# Nanobody variants against UmoC

The target was UmoC, with the sequence: MKELLLTTLCLLSLPAIAMTEKAEQETANALVSGDYQQLRNVAYGMETGSFGHDHNPIAACALRRVILLVNSDKVDMTDFNNEAIACRKIEVTDNQQAWETAFTIAKSISATKKK

The starting nanobody, numbered sequentially along its chain, was: EVQLVESGGGLVQPGGSLRLSCAASGRTFLPLFEAWYRQAPGKGRELVAGIYFNGGTEYADSVKGRFTISRDNAKNTLYLQMNSLRPEDTAVYYCVAEYFRSPSSGSNRGNSVAYWGQGTLVTVSS

A model of the two together, with the target as the first chain:
């Protein structure tokens, strides 16, 4: 009964299986810094489900929008095209959510950059 | 699963102070926005104070200068310091946290999930 109880407790206490710990850390670092290349790497990983990220097209769309909002000094035509591509992959009804998430993140990053 | 538990509510006289706490438990991932909302009897819920992931804050005009939101990352706890309380501050206060949503939490839809506490009553009366 000890082994069954331990098995039951392990099943009840198992952490949610999510993207890799490395991908989680990379995402947090990108959102804290607002760094142009870090945000682009995370957006790509979420769009494609690569580099330890789960496929998350709504978040990828939102992050492409964050890049345009907070890195205007570095963005070029490729960044506008990347937003169009990523955000075409989500339902029209999810577009508002992707903008709202992007604005929440951009406000956080901009407040830090402005002092 | 994330759970938010408020505490610190109670009865206080006008001009008094109260400190609300919101303890988060369970696995959290990237709290994008954490906030206190309140709902007075017969009214809708309103934002009182919010704090963004990187520390930026915002306040309802009615509480600016009297209330302060803060976060203790080590304790995973959100606070609302309420000073110079008025009868119109009487409400149920809710802790709210918006987290960056992981697809592995059961959906490829949406990119954030908001969790709400059960609320704590603040009564400001003589």
């Amino acid at each position: 009964m000890k082994e069954l109880l331990l098995t039951t407790l392990c099943l009840l206490s198992l952490p949610a299986i999510a993207m890799t710990e490395k991908a989680e850390q990379e995402t947090a670092n990108a959102l804290v810094s607002g760094d142009y290349q870090q945000l682009r790497n995370v957006a790509y990983g979420m769009e494609t489900g690569s580099f330890g990220h789960d496929h998350n097209p709504i978040a990828a769309c939102a992050l492409r929008r964050v890049i345009l909002l907070v890195n205007s000094d570095k963005v070029d035509m490729t960044d506008f095209n990347n937003e169009a591509i990523a955000c075409r992959k989500i339902e029209v009804t999810d577009n508002q959510q992707a903008w709202e998430t992007a604005f929440t993140i951009a406000k956080s990053i901009s407040a830090t950059k402005k002092k | 699963e994330v759970q938010l538990v408020e505490s610190g509510g109670g009865l206080v006289q006008p001009g008094g102070s109260l400190r609300l706490s919101c303890a988060a438990s369970g696995r959290t991932f990237l709290p994008l926005f954490e906030a206190w909302y309140r709902q007075a009897p017969g009214k809708g819920r309103e934002l009182v104070a919010g704090i963004y992931f990187n520390g930026g804050t915002e306040y309802a005009d009615s509480v600016k200068g009297r209330f302060t939101i803060s976060r203790d990352n080590a304790k995973n706890t959100l606070y609302l310091q309420m000073n110079s309380l008025r009868p119109e501050d009487t409400a149920v206060y809710y802790c709210v946290a918006e987290y960056f949503r992981s697809p592995s939490s059961g959906s490829n839809r949406g990119n954030s999930v908001a969790y709400w506490g059960q609320g704590t009553l603040v009564t400001v009366s003589s």

Every structure and binding effect described here was predicted by computation, not measured.

## N111G

The predicted effect of N111G on binding, judged against the starting design, was an improvement, and this variant became the baseline. The starting nanobody could not be placed reliably on UmoC, whereas the variant settled with CDR3 residue G111 grazing target N56, I58, A59 and T101. Removing the side chain probably let the loop approach a surface too close to accommodate asparagine.

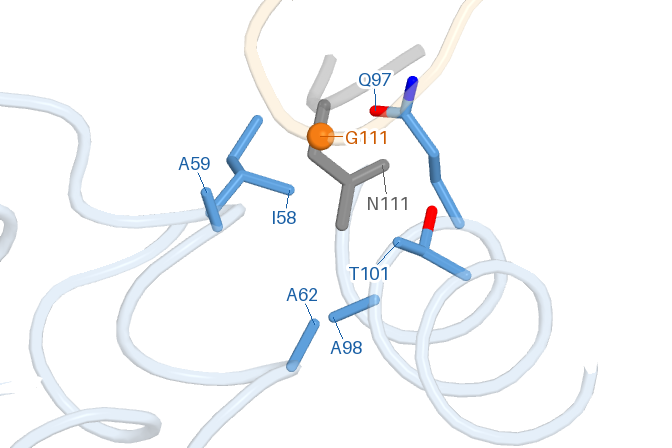
N111G near target I58, A59 and T101, with the old side chain in gray, the new residue in orange and target residues in blue. Here and below, any dashes link polar atoms that lie close in one sampled model; a bond that most other predictions lack is treated as absent in the text.

## N54H + G110T

For the N54H + G110T variant, predicted binding deteriorated sharply, and the baseline was kept. CDR2 residue N54 had hydrogen-bonded to target S108 and T112, and the backbone of CDR3 residue G110 to target Q97. The variant had no dependable binding mode, and either larger side chain could have been responsible.

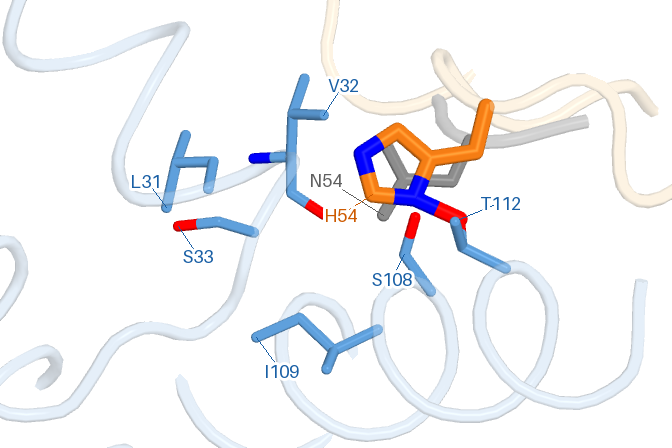
N54H beside target V32, S108 and T112.

## F53Y + F100V

When the binder was modified through F53Y + F100V, its predicted affinity fell steeply, and both mutations were dropped. Binder F53 had rested on target L31 and V32, and binder F100 on target T27, M46, A59, T101 and I105. Adding a hydroxyl at one largely nonpolar patch, or removing bulk at the other, may explain why the complex became uncertain.

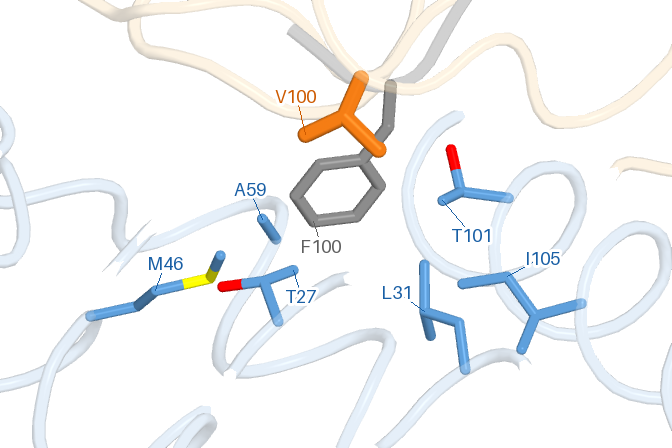
F100V among target T27, M46, A59 and I105.

## Y52N + G110I

The Y52N + G110I mutant looked like a large step backward in predicted binding and was set aside. Binder Y52 had lain against target K107 and S108, and G110 had bonded through its backbone to target Q97. No reliable placement remained, perhaps through loss of the aromatic ring or crowding by isoleucine.

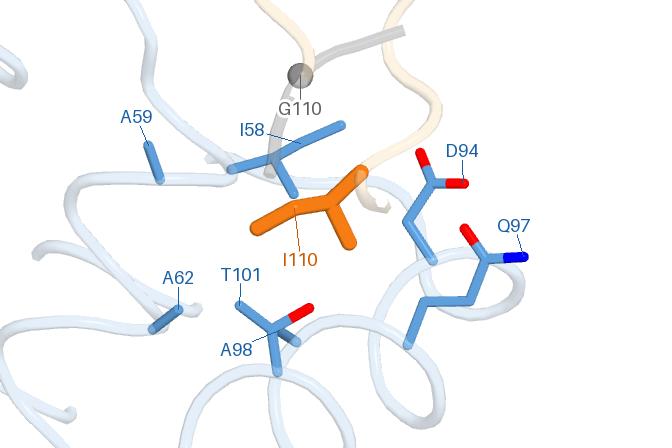
G110I near target I58, D94 and Q97.

## Y52F + G111R

The computed effect of Y52F + G111R on binding was a large reduction from the baseline, which stayed in place. The nanobody no longer had a clear position on UmoC. Phenylalanine preserved the ring that had met target K107 and S108, so the bulky arginine, introduced where glycine had skimmed target I58 and A59, seemed the likelier cause, although it was not tested alone.

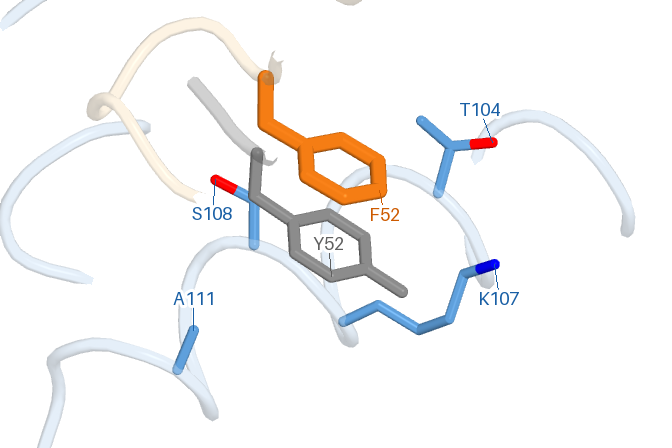
Y52F beside target K107, S108 and A111.

## N54D

For the N54D variant, modelled binding deteriorated greatly, and the mutation was discarded. Binder N54 had hydrogen-bonded to target S108 and T112, including the backbone of S108, but with aspartate no convincing complex formed. Aspartate resembles asparagine in shape, yet it is charged and its side chain cannot donate a hydrogen bond, suggesting that this site favored a neutral donor.

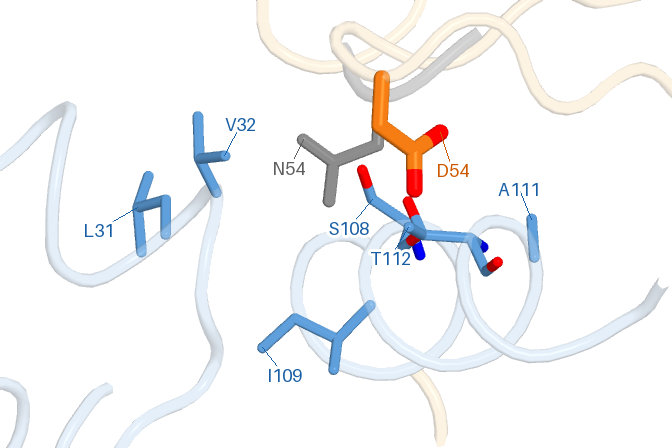
N54D laid onto the baseline pose, near target S108 and T112.

## N54D + S102T

With N54D + S102T introduced, the binder's expected affinity fell far below that of the baseline, which was retained. The binding mode was again unresolved. CDR3 residue S102 had hydrogen-bonded to target D54, but because N54D was so damaging alone, little could be inferred about S102T.

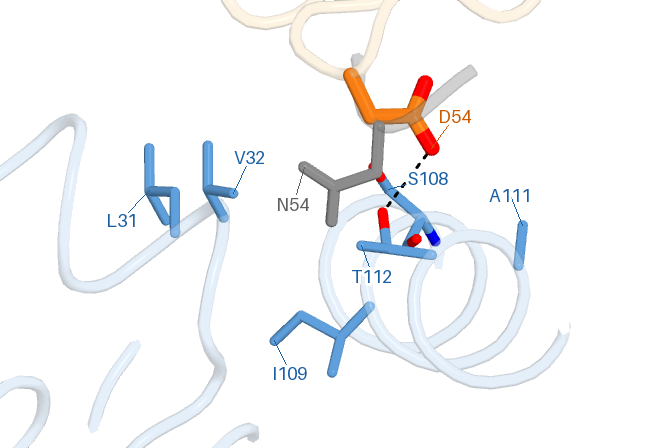
N54D beside target V32, S108 and T112.

## F29R + F53I

The F29R + F53I mutant looked like an improvement in predicted binding and became the baseline. In CDR1, R29 leaned on target E24 as phenylalanine had, while binder position 53 shifted from target L31 and V32 to A28 and L31.

Elsewhere, binder N54 gained contact with target V32, and binder P103 with target D54. Binder L32 lost target I105, and the N54 backbone lost its bond to target S108. Isoleucine may have fitted the nonpolar helix face better, or arginine may have complemented the acidic E24, but the two contributions were not separated.

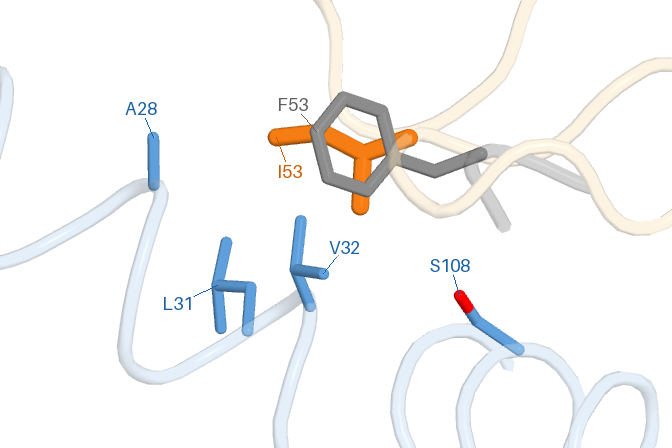
F53I against target A28, L31 and V32.

## E58N + F100L

The predicted effect of E58N + F100L, judged against the baseline, was a large reduction in binding, and the pair was rejected. Binder position 58 lost its faint contact with target K107, while L100 kept target M46 but gave up T27 and A59. Binder I53 also lost target A28, although binder L32 regained target I105. Looser packing or the removal of a negative charge may have mattered, but neither mutation could be blamed individually.

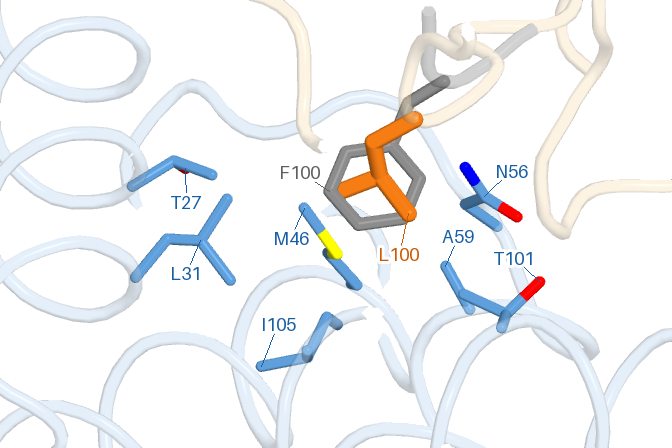
F100L among target T27, M46 and A59.

## N54T + F100Y

For the N54T + F100Y variant, computed binding deteriorated severely, leaving the baseline unchanged. Binder N54 had engaged target V32, S108 and T112, and binder F100 had sat against target T27, M46 and A59. The variant could not be positioned with confidence. One possible cause was the cost of burying a tyrosine hydroxyl in mostly nonpolar surroundings.

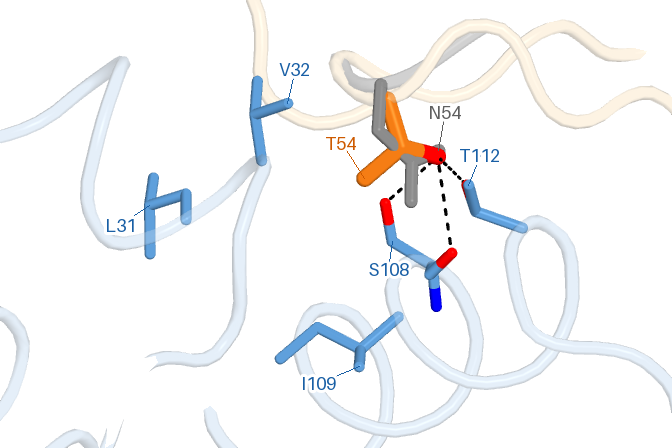
N54T near target V32, S108 and T112.

## P103H + R109D

When P103H + R109D modified CDR3, predicted affinity fell, and neither mutation was kept. Binder H103 maintained proline's contact with target D54 and added a backbone hydrogen bond to it. However, the salt bridge from binder R109 to target D94 disappeared, and D109 only brushed target P57. Reversing that charge plausibly cost more than the new bond supplied.

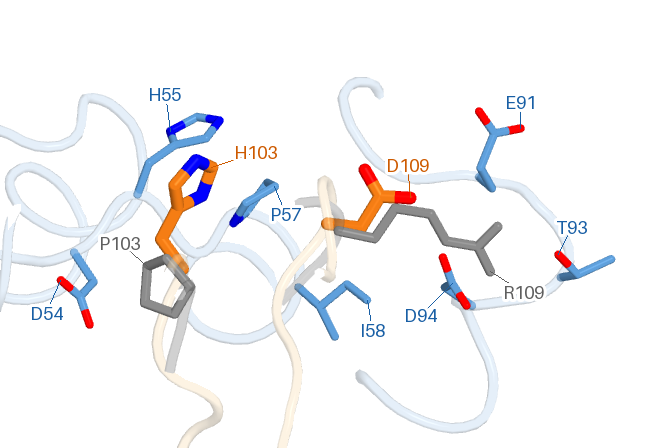
R109D and P103H with target D54, P57 and D94.

## S107G + A114S

The S107G + A114S mutant looked like a wash in predicted binding, so the baseline stood. Neither CDR3 position touched UmoC consistently before or after mutation, which probably explained the indifference.

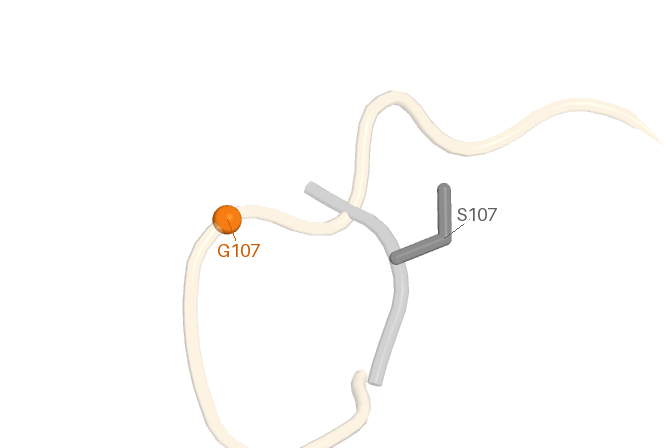
S107G with the baseline binder laid onto the variant's pose, and no target residue near enough to draw.

## N54T

The modelled effect of N54T alone on binding was an improvement, making this variant the baseline. Like asparagine, threonine lay against target V32 and S108 and hydrogen-bonded to both the side chain and backbone of S108. The bond to target T112 was lost, as was one from the binder R101 backbone to target N56.

These contacts did not explain the gain, although threonine fitted the idea of a compact, neutral donor. The result also pointed to F100Y as the liability in N54T + F100Y.

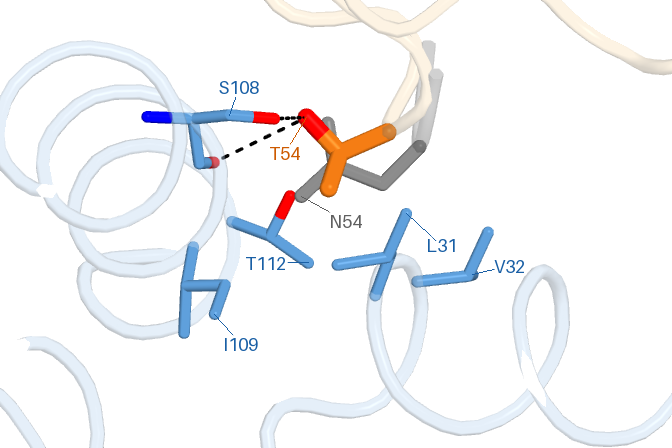
N54T beside target V32, S108 and I109.

## G111N

For the G111N variant, predicted binding deteriorated drastically, and glycine was retained. The backbone of binder G111 had hydrogen-bonded to target N56, and restoring asparagine left the nanobody as hard to place as the starting design. This supported a need for glycine's small size or its unusual backbone freedom.

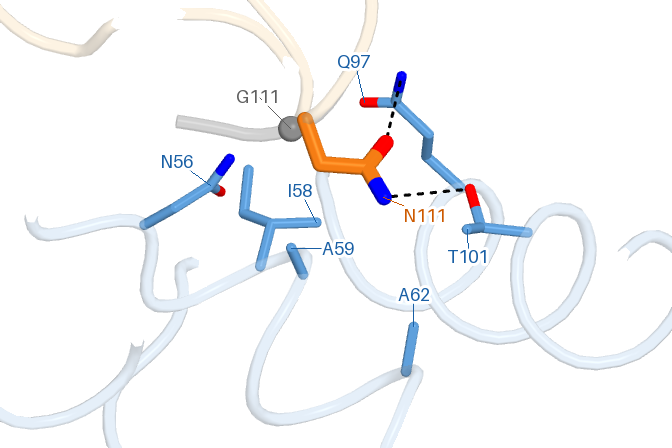
G111N near target N56, I58 and A59.

## F100Y + R109A

Modified through F100Y + R109A, the binder fell far in computed affinity, and the baseline carried on. Binder F100 had contacted target T27, M46 and A59, and binder R109 had paired with target D94. No trustworthy arrangement emerged, in keeping with the earlier suspicion about tyrosine, though removing the salt bridge could also have contributed.

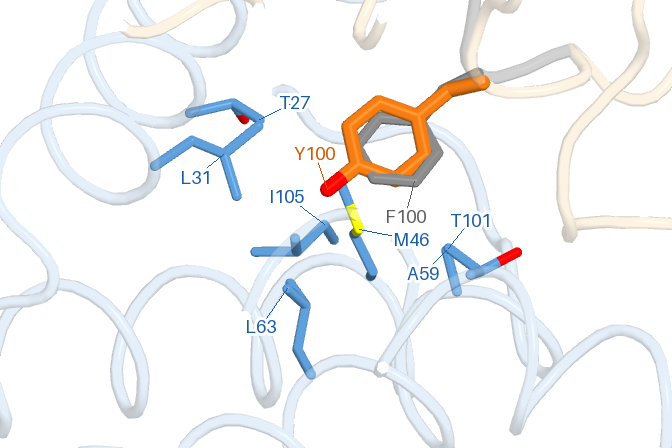
F100Y among target T27, M46, A59 and L63.

## R29F + F100L

The R29F + F100L mutant looked like an improvement in predicted binding and was adopted as the baseline. The restored binder F29 reached target M19 and T27 as well as E24, whereas binder L100 made only glancing contact with target T27, L31, A59 and T101. Binder L30 gained target T27, and binder L32 gained target T104 and I105, while the backbone bond from binder G111 to target N56 was lost.

Broader CDR1 packing may have outweighed the lighter contact at position 100. Since F100L had also appeared in a much poorer variant, its value seemed to depend on the accompanying residues.

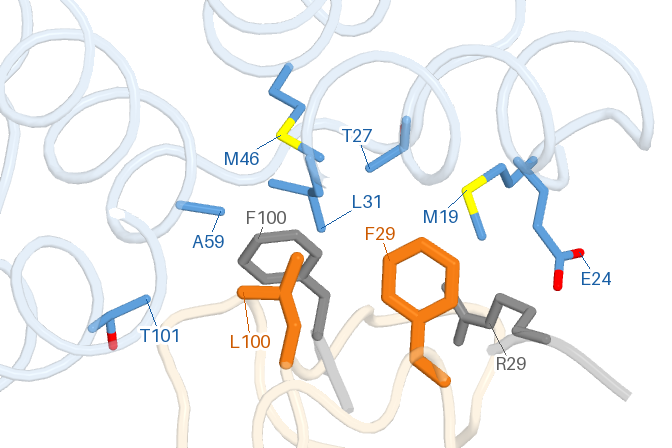
F100L and R29F with target M19, E24, T27 and L31.

## F53I + N54T + F100L + N111G

The best design carried these net mutations, had a confidently modelled interface and ranked far above the start in predicted binding. Its sequence was: EVQLVESGGGLVQPGGSLRLSCAASGRTFLPLFEAWYRQAPGKGRELVAGIYITGGTEYADSVKGRFTISRDNAKNTLYLQMNSLRPEDTAVYYCVAEYLRSPSSGSNRGGSVAYWGQGTLVTVSS

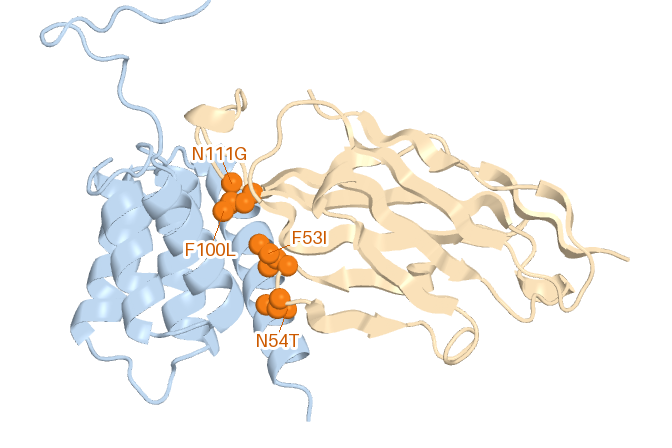
The whole final complex, with UmoC in pale blue, the binder in pale orange and side chains that differ from the start as orange spheres.

## What the predictions favored against UmoC

The predictions favored hydrophobic and aromatic side chains along the target's helices. In the final complex, binder F29 and L30 together covered target M19, E24, T27 and A28, while binder L32 met target T104 and I105. Binder Y52 lay on target K107, S108 and A111, and binder I53 on target L31. Binder position 54 preferred a small, neutral hydrogen-bond donor facing target S108 and T112, with threonine the best of those tried.

CDR3 supplied a polar network: binder E98 bonded to target T104, R101 to target N56, S102 and S104 to target D54, and S112 to target Q97 and T101. Within this loop, the models favored glycine at 111 and accepted phenylalanine or, in a suitable context, leucine at 100.

The clearest things to avoid were aspartate at binder position 54 and asparagine at 111, each tested alone. Evidence from paired mutations argued less directly against tyrosine or valine at 100, larger residues at 110, and removing the arginine at 109.